# Mutations in a nanobody against a putative Vibrionaceae transcriptional regulator

The target is a putative transcriptional regulator from Vibrionaceae, or possibly one domain of it: MDFLKIAVLNNSGNVGKSMICERLLKPRIPNSEIIKIETINADGSNDEKISAKDTAEVRTRIDTSDICIIDVGASNIETFINSLSKMNDTVDDIDVFIIPTTPKPKQLTDTVNTLSSLKLLGVELDKIKIIMNMYDTDFSIEKQFSLLFSENSLNKLNLNNHDNQLTIPMTELFDLAAEAGLDYKEIVSDERDYKALIRATKDKDERAELSIKRTIKSLFIGFDNELDVCFEKLSKACGWSFDR

The starting binder is a nanobody, numbered sequentially along its chain: QVQLVESGGGLVQAGGSLRLACIASGRNASRLDMAWFRQAPGKEREFVAAIFVEDDYTYYGESVKGRFTISRDNAKNTVYLQMNRLKPEDTAVYFCAANDPRYGFGLDYKDYEFWGQGTQVTVSS

The predicted pose of the binder on its target:
Amino acid sequence: MDFLKIAVLNNSGNVGKSMICERLLKPRIPNSEIIKIETINADGSNDEKISAKDTAEVRTRIDTSDICIIDVGASNIETFINSLSKMNDTVDDIDVFIIPTTPKPKQLTDTVNTLSSLKLLGVELDKIKIIMNMYDTDFSIEKQFSLLFSENSLNKLNLNNHDNQLTIPMTELFDLAAEAGLDYKEIVSDERDYKALIRATKDKDERAELSIKRTIKSLFIGFDNELDVCFEKLSKACGWSFDR
Amino acid sequence: QVQLVESGGGLVQAGGSLRLACIASGRNASRLDMAWFRQAPGKEREFVAAIFVEDDYTYYGESVKGRFTISRDNAKNTVYLQMNRLKPEDTAVYFCAANDPRYGFGLDYKDYEFWGQGTQVTVSS
């Protein structure tokens, strides 16, 4: 794929947009870049951030990227949609709109509102993908996200078919790293064998720290495998084909 | 086992107000998401409003948004529906419903596990 424009948005915060952009999409889409949409002017402070109010800047940034993941902040969605409504051909240039959601009632409600806003903008339903994020594996998807399954405007998505369900489970990874005061990104990039390091270390306090790092890495590997499954389904649903 | 008991229904003139109450009792009754549904004759139960355990977040059906207010008194395990600017179209049996917060919510009455017996609201023109 030489050109691909993906928008990731929800009216609600805390739905996992950054994790989806940084951990699901960017590592698996070759030559992709993340573009962050903010309300503040992008007066040269950060190449990946632009103002949602500057319609020409939004269009230019999208047009100058071959493969981009557009991360739209929750407070910026109305402004971003308004900017797109002024530029109908830019809406058509976005290939997929991804709406991450969670089982929480406010976030599910905001997912339906985000869908309505995209439909008013003229986005066809087949360009819209919902990712059911942070689900509890102990309970059914259909019950946790029941608002989506009861929403008539989503009937064409046929979510009752498991092949159409894009899901990411809840993980302890991020909370465990935060509680330990550790940067999980450093741990997952560490190529050392933590099991071997623990066996080579005599001090029990040091071994306990290494054991926490080993646990974080194991949780990440398991979580990353779940992301692989979700991305495979997403790619098939979107008709994506990437080399290797 | 959870039990839900509604009260506050009655007859009111169009443009008037009523306040419904739903008292929840039983095991874990304070930890349930609560909703109001209504059923007009010959129609299915229609979602009216919900209040969720998480942050007392509220959600309203389109036909009542701006006119109805749902609230919770956690000390009494009681949920209220304040109904203002009532219309004849609001005439229905109003049901209190509850569900485990881990299931989220839906607009379909089949998503709700626990139900009260209902209270009649009649709005005359």
């Amino acid at each position: 794929m030489d050109f691909l424009k993906i928008a990731v948005l929800n009216n609600s915060g805390n739905v996992g947009k950054s994790m989806i952009c940084e951990r699901l999409l960017k590592p698996r889409i070759p030559n992709s870049e993340i573009i962050k949409i903010e309300t503040i002017n992008a007066d040269g402070s950060n190449d990946e951030k632009i103002s949602a109010k500057d319609t020409a800047e939004v269009r230019t940034r999208i047009d100058t990227s071959d493969i981009c993941i557009i991360d739209v902040g929750a407070s910026n969605i109305e402004t971003f949609i308004n900017s797109l409504s002024k530029m109908n051909d830019t809406v058509d240039d976005i290939d997929v709109f991804i709406i991450p959601t969670t089982p929480k009632p406010k976030q599910l409600t905001d997912t339906v509102n985000t869908l309505s806003s995209l439909k008013l903008l003229g986005v066809e339903l087949d360009k819209i993908k919902i990712i059911m994020n942070m689900y509890d594996t102990d309970f059914s998807i259909e019950k946790q996200f029941s608002l989506l399954f009861s929403e008539n405007s989503l009937n064409k998505l046929n979510l009752n078919n498991h092949d159409n369900q894009l899901t990411i489970p809840m993980t302890e990874l991020f909370d465990l790293a935060a509680e330990a005061g550790l940067d999980y990104k450093e741990i997952v990039s560490d190529e050392r064998d933590y099991k071997a390091l623990i066996r080579a270390t005599k001090d029990k306090d040091e071994r306990a720290e290494l054991s926490i790092k080993r646990t974080i890495k194991s949780l990440f590997i398991g979580f990353d495998n779940e992301l692989d499954v979700c991305f495979e389904k997403l790619s098939k649903a979107c008709g994506w084909s990437f080399d290797r | 086992q959870v039990q839900l008991v509604e009260s506050g229904g009655g007859l009111v003139q169009a443009g008037g107000s009523l306040r419904l109450a739903c008292i929840a009792s039983g095991r874990n009754a304070s930890r349930l998401d609560m909703a109001w549904f209504r059923q007009a004759p010959g129609k299915e139960r229609e979602f009216v409003a919900a209040i969720f355990v998480e942050d007392d977040y509220t959600y309203y059906g389109e036909s009542v948004k701006g006119r109805f207010t749902i609230s919770r008194d956690n000390a009494k395990n009681t949920v209220y529906l304040q109904m203002n600017r009532l219309k004849p179209e609001d005439t229905a049996v109003y049901f209190c419903a509850a569900n485990d917060p881990r299931y989220g919510f839906g607009l379909d009455y089949k998503d709700y596990e626990f139900w009260g017996q209902g209270t009649q609201v009649t709005v005359s023109s």

All structures and changes in binding are computational predictions, unconfirmed by measurement.

## R102D

Binder R102, in CDR3, packs against target F139. The complex bearing R102D is likely looser than the starting one, and the parent sequence stands. No reliable pose emerges; aspartate is probably too short and polar to cover the aromatic ring.

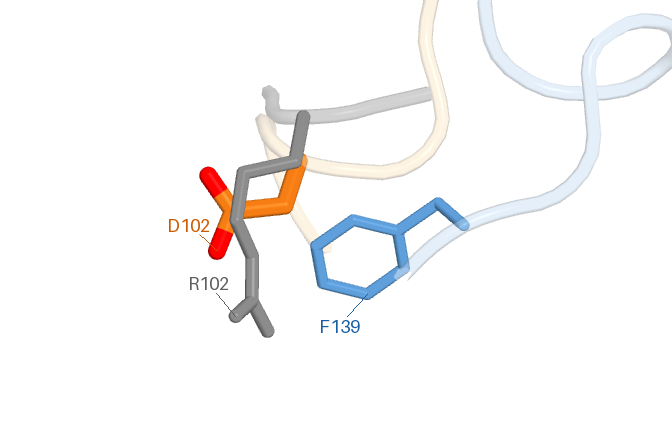
R102D beside target F139, with the old side chain gray, the new one orange and target residues blue. Here and below, any dashes link polar atoms that lie close in one sampled model; the description keeps to bonds found in a majority of the models.

## F52Y and D108K

Binder F52, in CDR2, rests on target P105, while D108 in CDR3 grazes target S150. Set against the parent sequence, the double variant shows inferior predicted binding. Its placement is uncertain, leaving the added hydroxyl and the charge reversal both suspect.

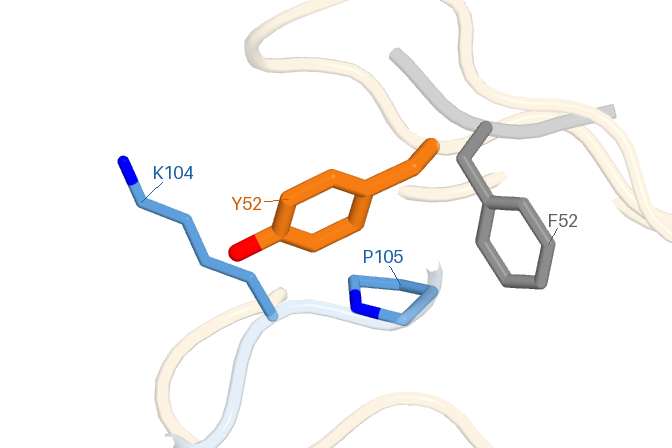
F52Y with target K104 and P105.

## Y103R and G104D

In CDR3, Y103 lies against target F139 and K143, and G104 brushes target P103, K143 and Q144. With Y103R and G104D, predicted binding is down. The design has no dependable pose; arginine might be repelled by K143, or aspartate might crowd the space that glycine leaves.

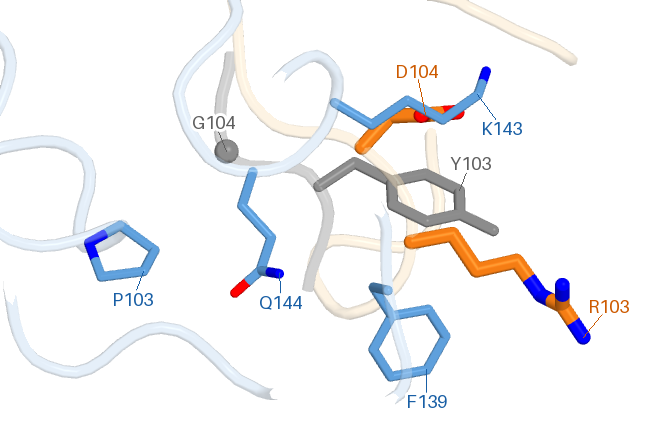
Y103R and G104D laid onto the earlier pose, with target P103, F139, K143 and Q144.

## Y57L and L107H

Y57 in CDR2 covers target P105 and K106, and L107 in CDR3 meets target L147. The complex with both mutations is likely looser than that of the parent sequence. The binder cannot be placed reliably, and either substitution could weaken nonpolar packing.

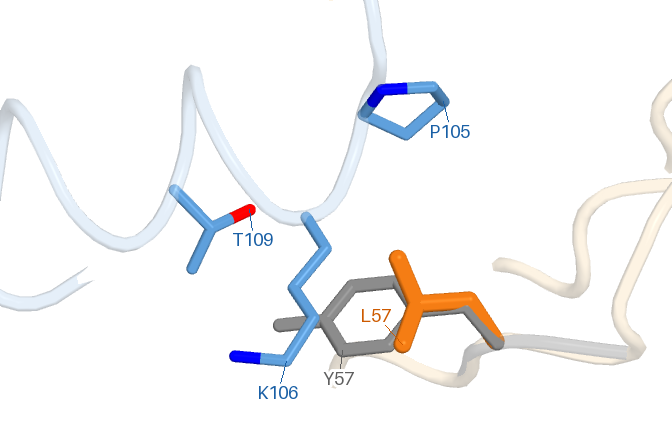
Y57L laid onto the earlier pose, with target P105, K106 and T109.

## L107K and D111Y

Binder L107 contacts target L147, whereas D111, also in CDR3, scarcely reaches target S146. Predicted binding of this variant is superior, and it becomes the parent sequence. K107 still packs against L147, presumably through its methylene groups, and Y111 now lies against target K143 and S146. The added aromatic surface may outweigh the loss of binder F105's backbone hydrogen bond to S146, although neither mutation is tested alone.

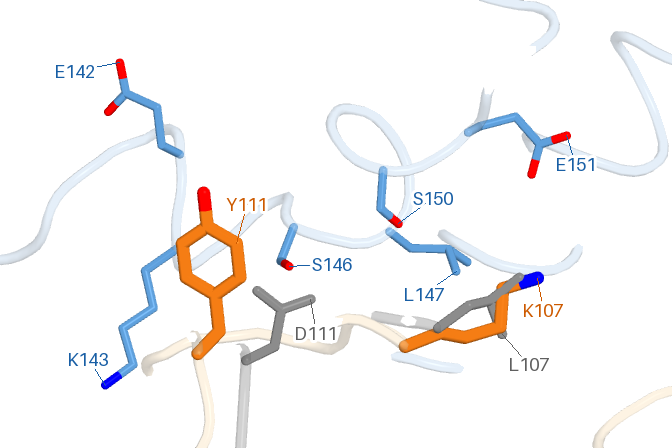
L107K and D111Y with target E142, K143, S146, L147, S150 and E151.

## Y57N and Y103D

Binder Y57 packs against target P105 and K106, and binder Y103 against target F139 and K143. With both replaced, predicted binding falls sharply. No credible pose remains, plausibly because small polar side chains cannot supply the surface of two rings.

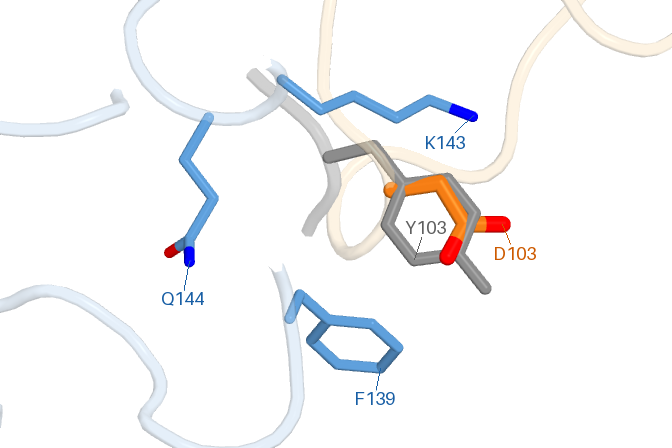
Y103D laid onto the earlier pose, with target F139, K143 and Q144.

## Y103L and Y112W

Binder Y103 touches target F139 and K143, while Y112 in CDR3 makes no lasting target contact. The complex bearing Y103L and Y112W is likely tighter, and both mutations are carried forward. L103 retains only F139, W112 likewise lacks steady contact, and binder F105 and G106 gain backbone hydrogen bonds to target S146. Leucine may let the loop settle while preserving hydrophobic packing, but an indirect contribution from tryptophan cannot be excluded.

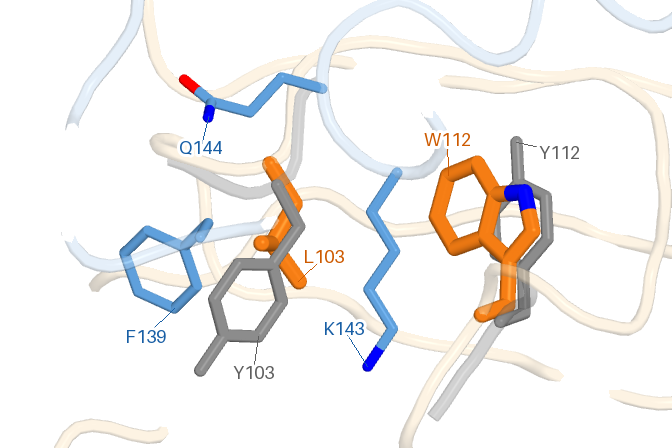
Y103L and Y112W with target F139, K143 and Q144.

## E54Q

E54, in CDR2, packs against target K104 and forms a salt bridge with it. Compared with the parent sequence, E54Q shows superior predicted binding and is retained. Glutamine keeps the packing and exchanges the salt bridge for hydrogen bonds to target Q107 and the backbone of target K106. Its amide can donate hydrogen bonds as well as accept them, which probably suits this site better than a carboxylate.

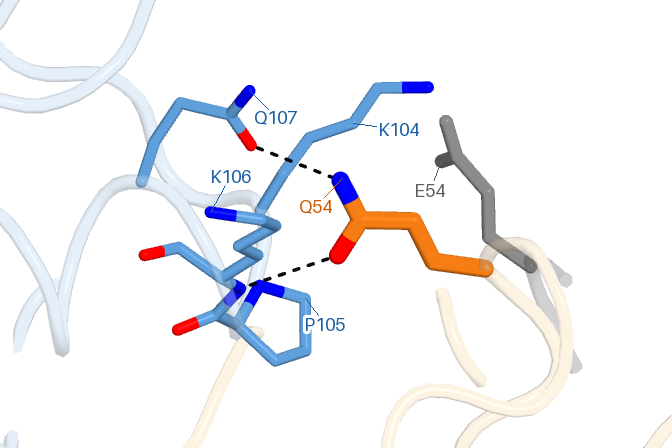
E54Q with target K104, P105, K106 and Q107.

## Y57N and Y111G

Binder Y57 now contacts target P105, K106 and T109, hydrogen-bonding to the last, and binder Y111 rests on target K143 and S146. For this pair of mutations, predicted binding is steeply down. The pose is unresolved, consistent with removing aromatic support from both loops at once.

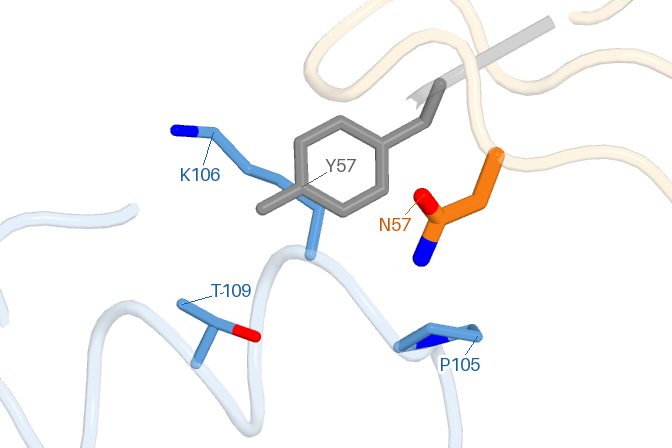
Y57N with target P105, K106 and T109.

## Y57W

This design changes only binder Y57, with its packing on target P105, K106 and T109 and its hydrogen bond to T109. The resulting complex is likely looser than with the parent sequence. Tryptophan touches the same residues but loses the hydrogen bond, suggesting that tyrosine's hydroxyl matters alongside its ring.

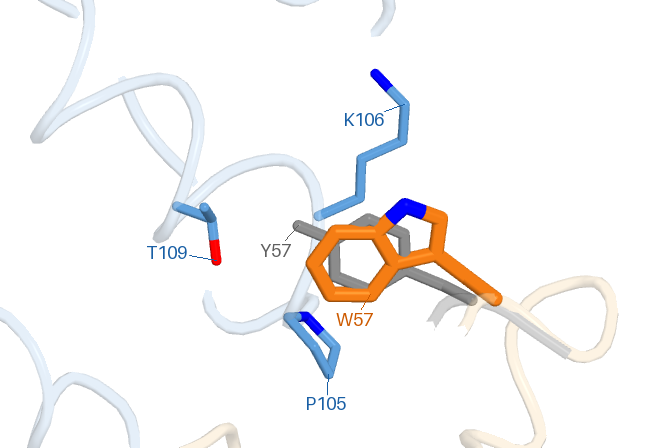
Y57W with target P105, K106 and T109.

## Q54E and G106P

Binder Q54 packs against target K104 and hydrogen-bonds to K106 and Q107, while the backbone of G106 in CDR3 bonds to target S146. The variant's predicted binding is far inferior to that of the parent sequence. E54 recovers the salt bridge at the expense of glutamine's contacts, and binder P106 only skims S146. Undoing E54Q probably explains part of the loss, and proline, which is rigid and lacks an amide hydrogen, may add to it.

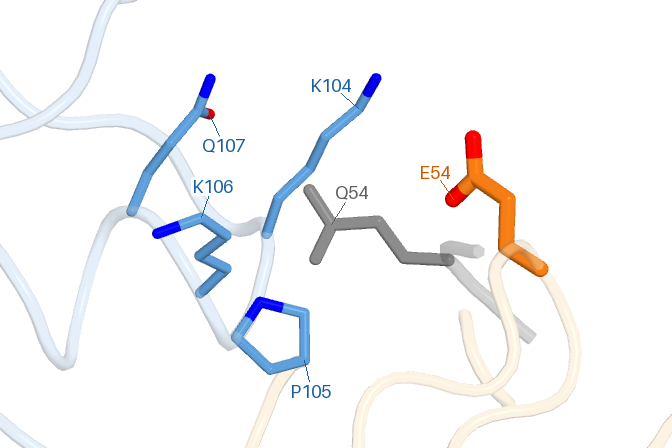
Q54E with target K104, P105, K106 and Q107.

## F105Y and G106L

F105 in CDR3 packs against target P105 and L147, and its backbone hydrogen-bonds to target S146 and the L147 backbone; binder G106 also bonds to S146. With F105Y and G106L, predicted binding drops markedly. Y105 merely grazes target Q144 and S146, and L106 hardly meets S146. Extra bulk at either position may push the loop off the target helix.

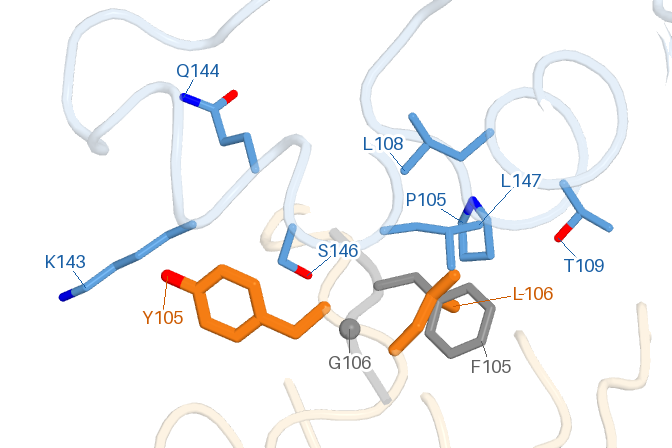
F105Y and G106L with target P105, L108, T109, K143, Q144, S146 and L147.

## Q54W and F105I

Binder Q54 engages target K104, K106 and Q107, and binder F105 engages target P105, S146 and L147. The complex with both replaced is likely much looser. No trustworthy pose is obtained; tryptophan may be unable to reproduce the amide's bonds, and branched isoleucine may fit poorly where a flat ring sat.

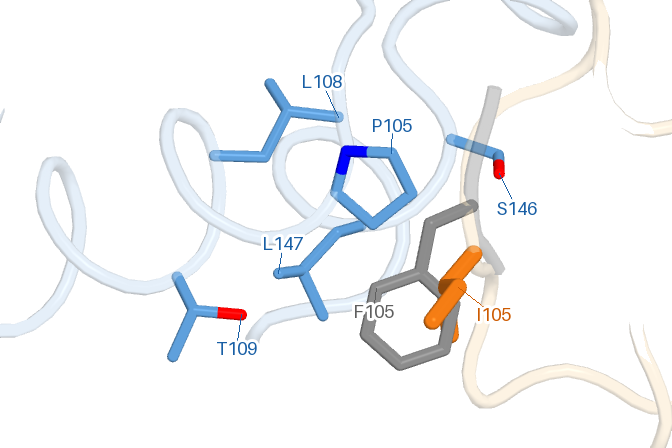
F105I with target P105, L108, T109, S146 and L147.

## Y59H and F105G

Y59 in CDR2 leans on target T109, and binder F105 spans target P105 and L147. Against the parent sequence, this variant is predicted to bind less well. H59 hardly reaches T109, and G105 keeps only the backbone bond to S146. Binder K107 gains a backbone hydrogen bond to target S150, and binder Y111 gains packing and a hydrogen bond with target E142, but these apparently cannot offset the lost contacts.

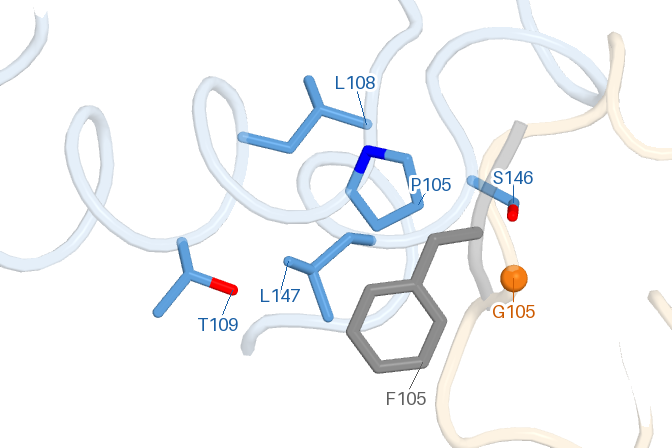
F105G with target P105, L108, T109, S146 and L147.

## F105P

Here binder F105 alone is replaced, a residue that packs against target P105 and L147 and bonds through its backbone to S146 and L147. Predicted binding is far down. The proline makes only glancing contact with S146, and binder Q54 loses its bond to the target K106 backbone. Proline probably removes the ring's packing and distorts the loop, with effects reaching CDR2.

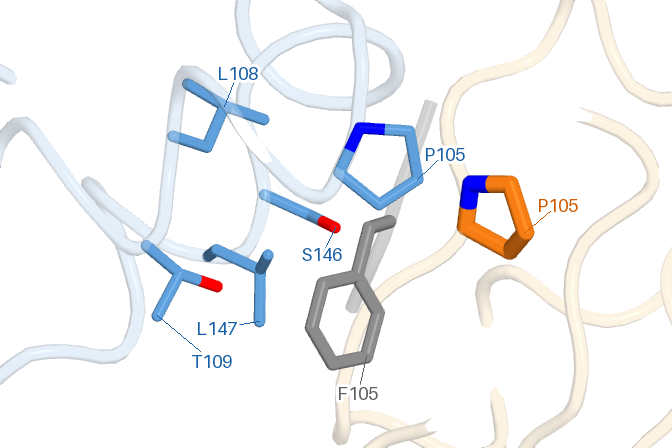
F105P with target P105, L108, T109, S146 and L147.

## What the predictions favor

The best design carries E54Q, Y103L, L107K, D111Y and Y112W, has a confidently modelled interface, and is predicted to bind far better than the starting nanobody: QVQLVESGGGLVQAGGSLRLACIASGRNASRLDMAWFRQAPGKEREFVAAIFVQDDYTYYGESVKGRFTISRDNAKNTVYLQMNRLKPEDTAVYFCAANDPRLGFGKDYKYWEFWGQGTQVTVSS

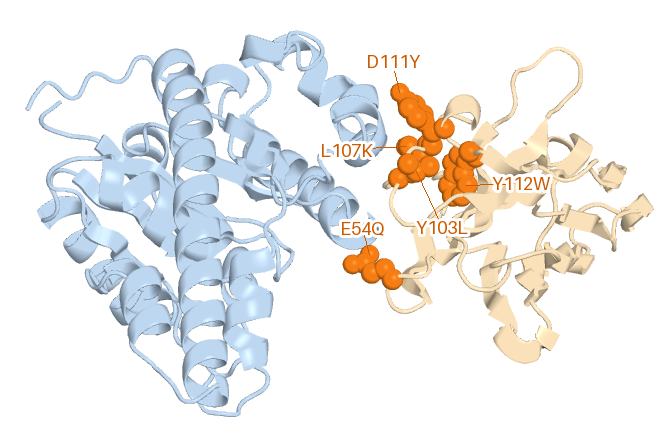
The whole final complex, with the target pale blue, the binder pale orange and side chains that differ from the start as orange spheres.

Against the target segment from K104 to T109, the predictions favor a neutral amide at binder position 54 and tyrosine at 57, which combines packing with a hydrogen bond. Binder F52 and Y59 add contacts with target P105 and T109, although neither is varied alone.

In CDR3, they favor phenylalanine at 105, bridging target P105 and L147, and glycine at 106, with both backbones bonded to target S146. Target F139 is covered by binder R102 and L103, target L147 by the long chain of binder K107, and target K143 and S146 by the ring of binder Y111. The last three of these binder residues arrive in paired mutations, so their individual worth is uncertain.

The single mutations argue against an acid at binder position 54 or 102, tryptophan at 57 and proline at 105. The paired ones caution, less directly, against charge at 103, smaller residues at 57 and replacement of G106.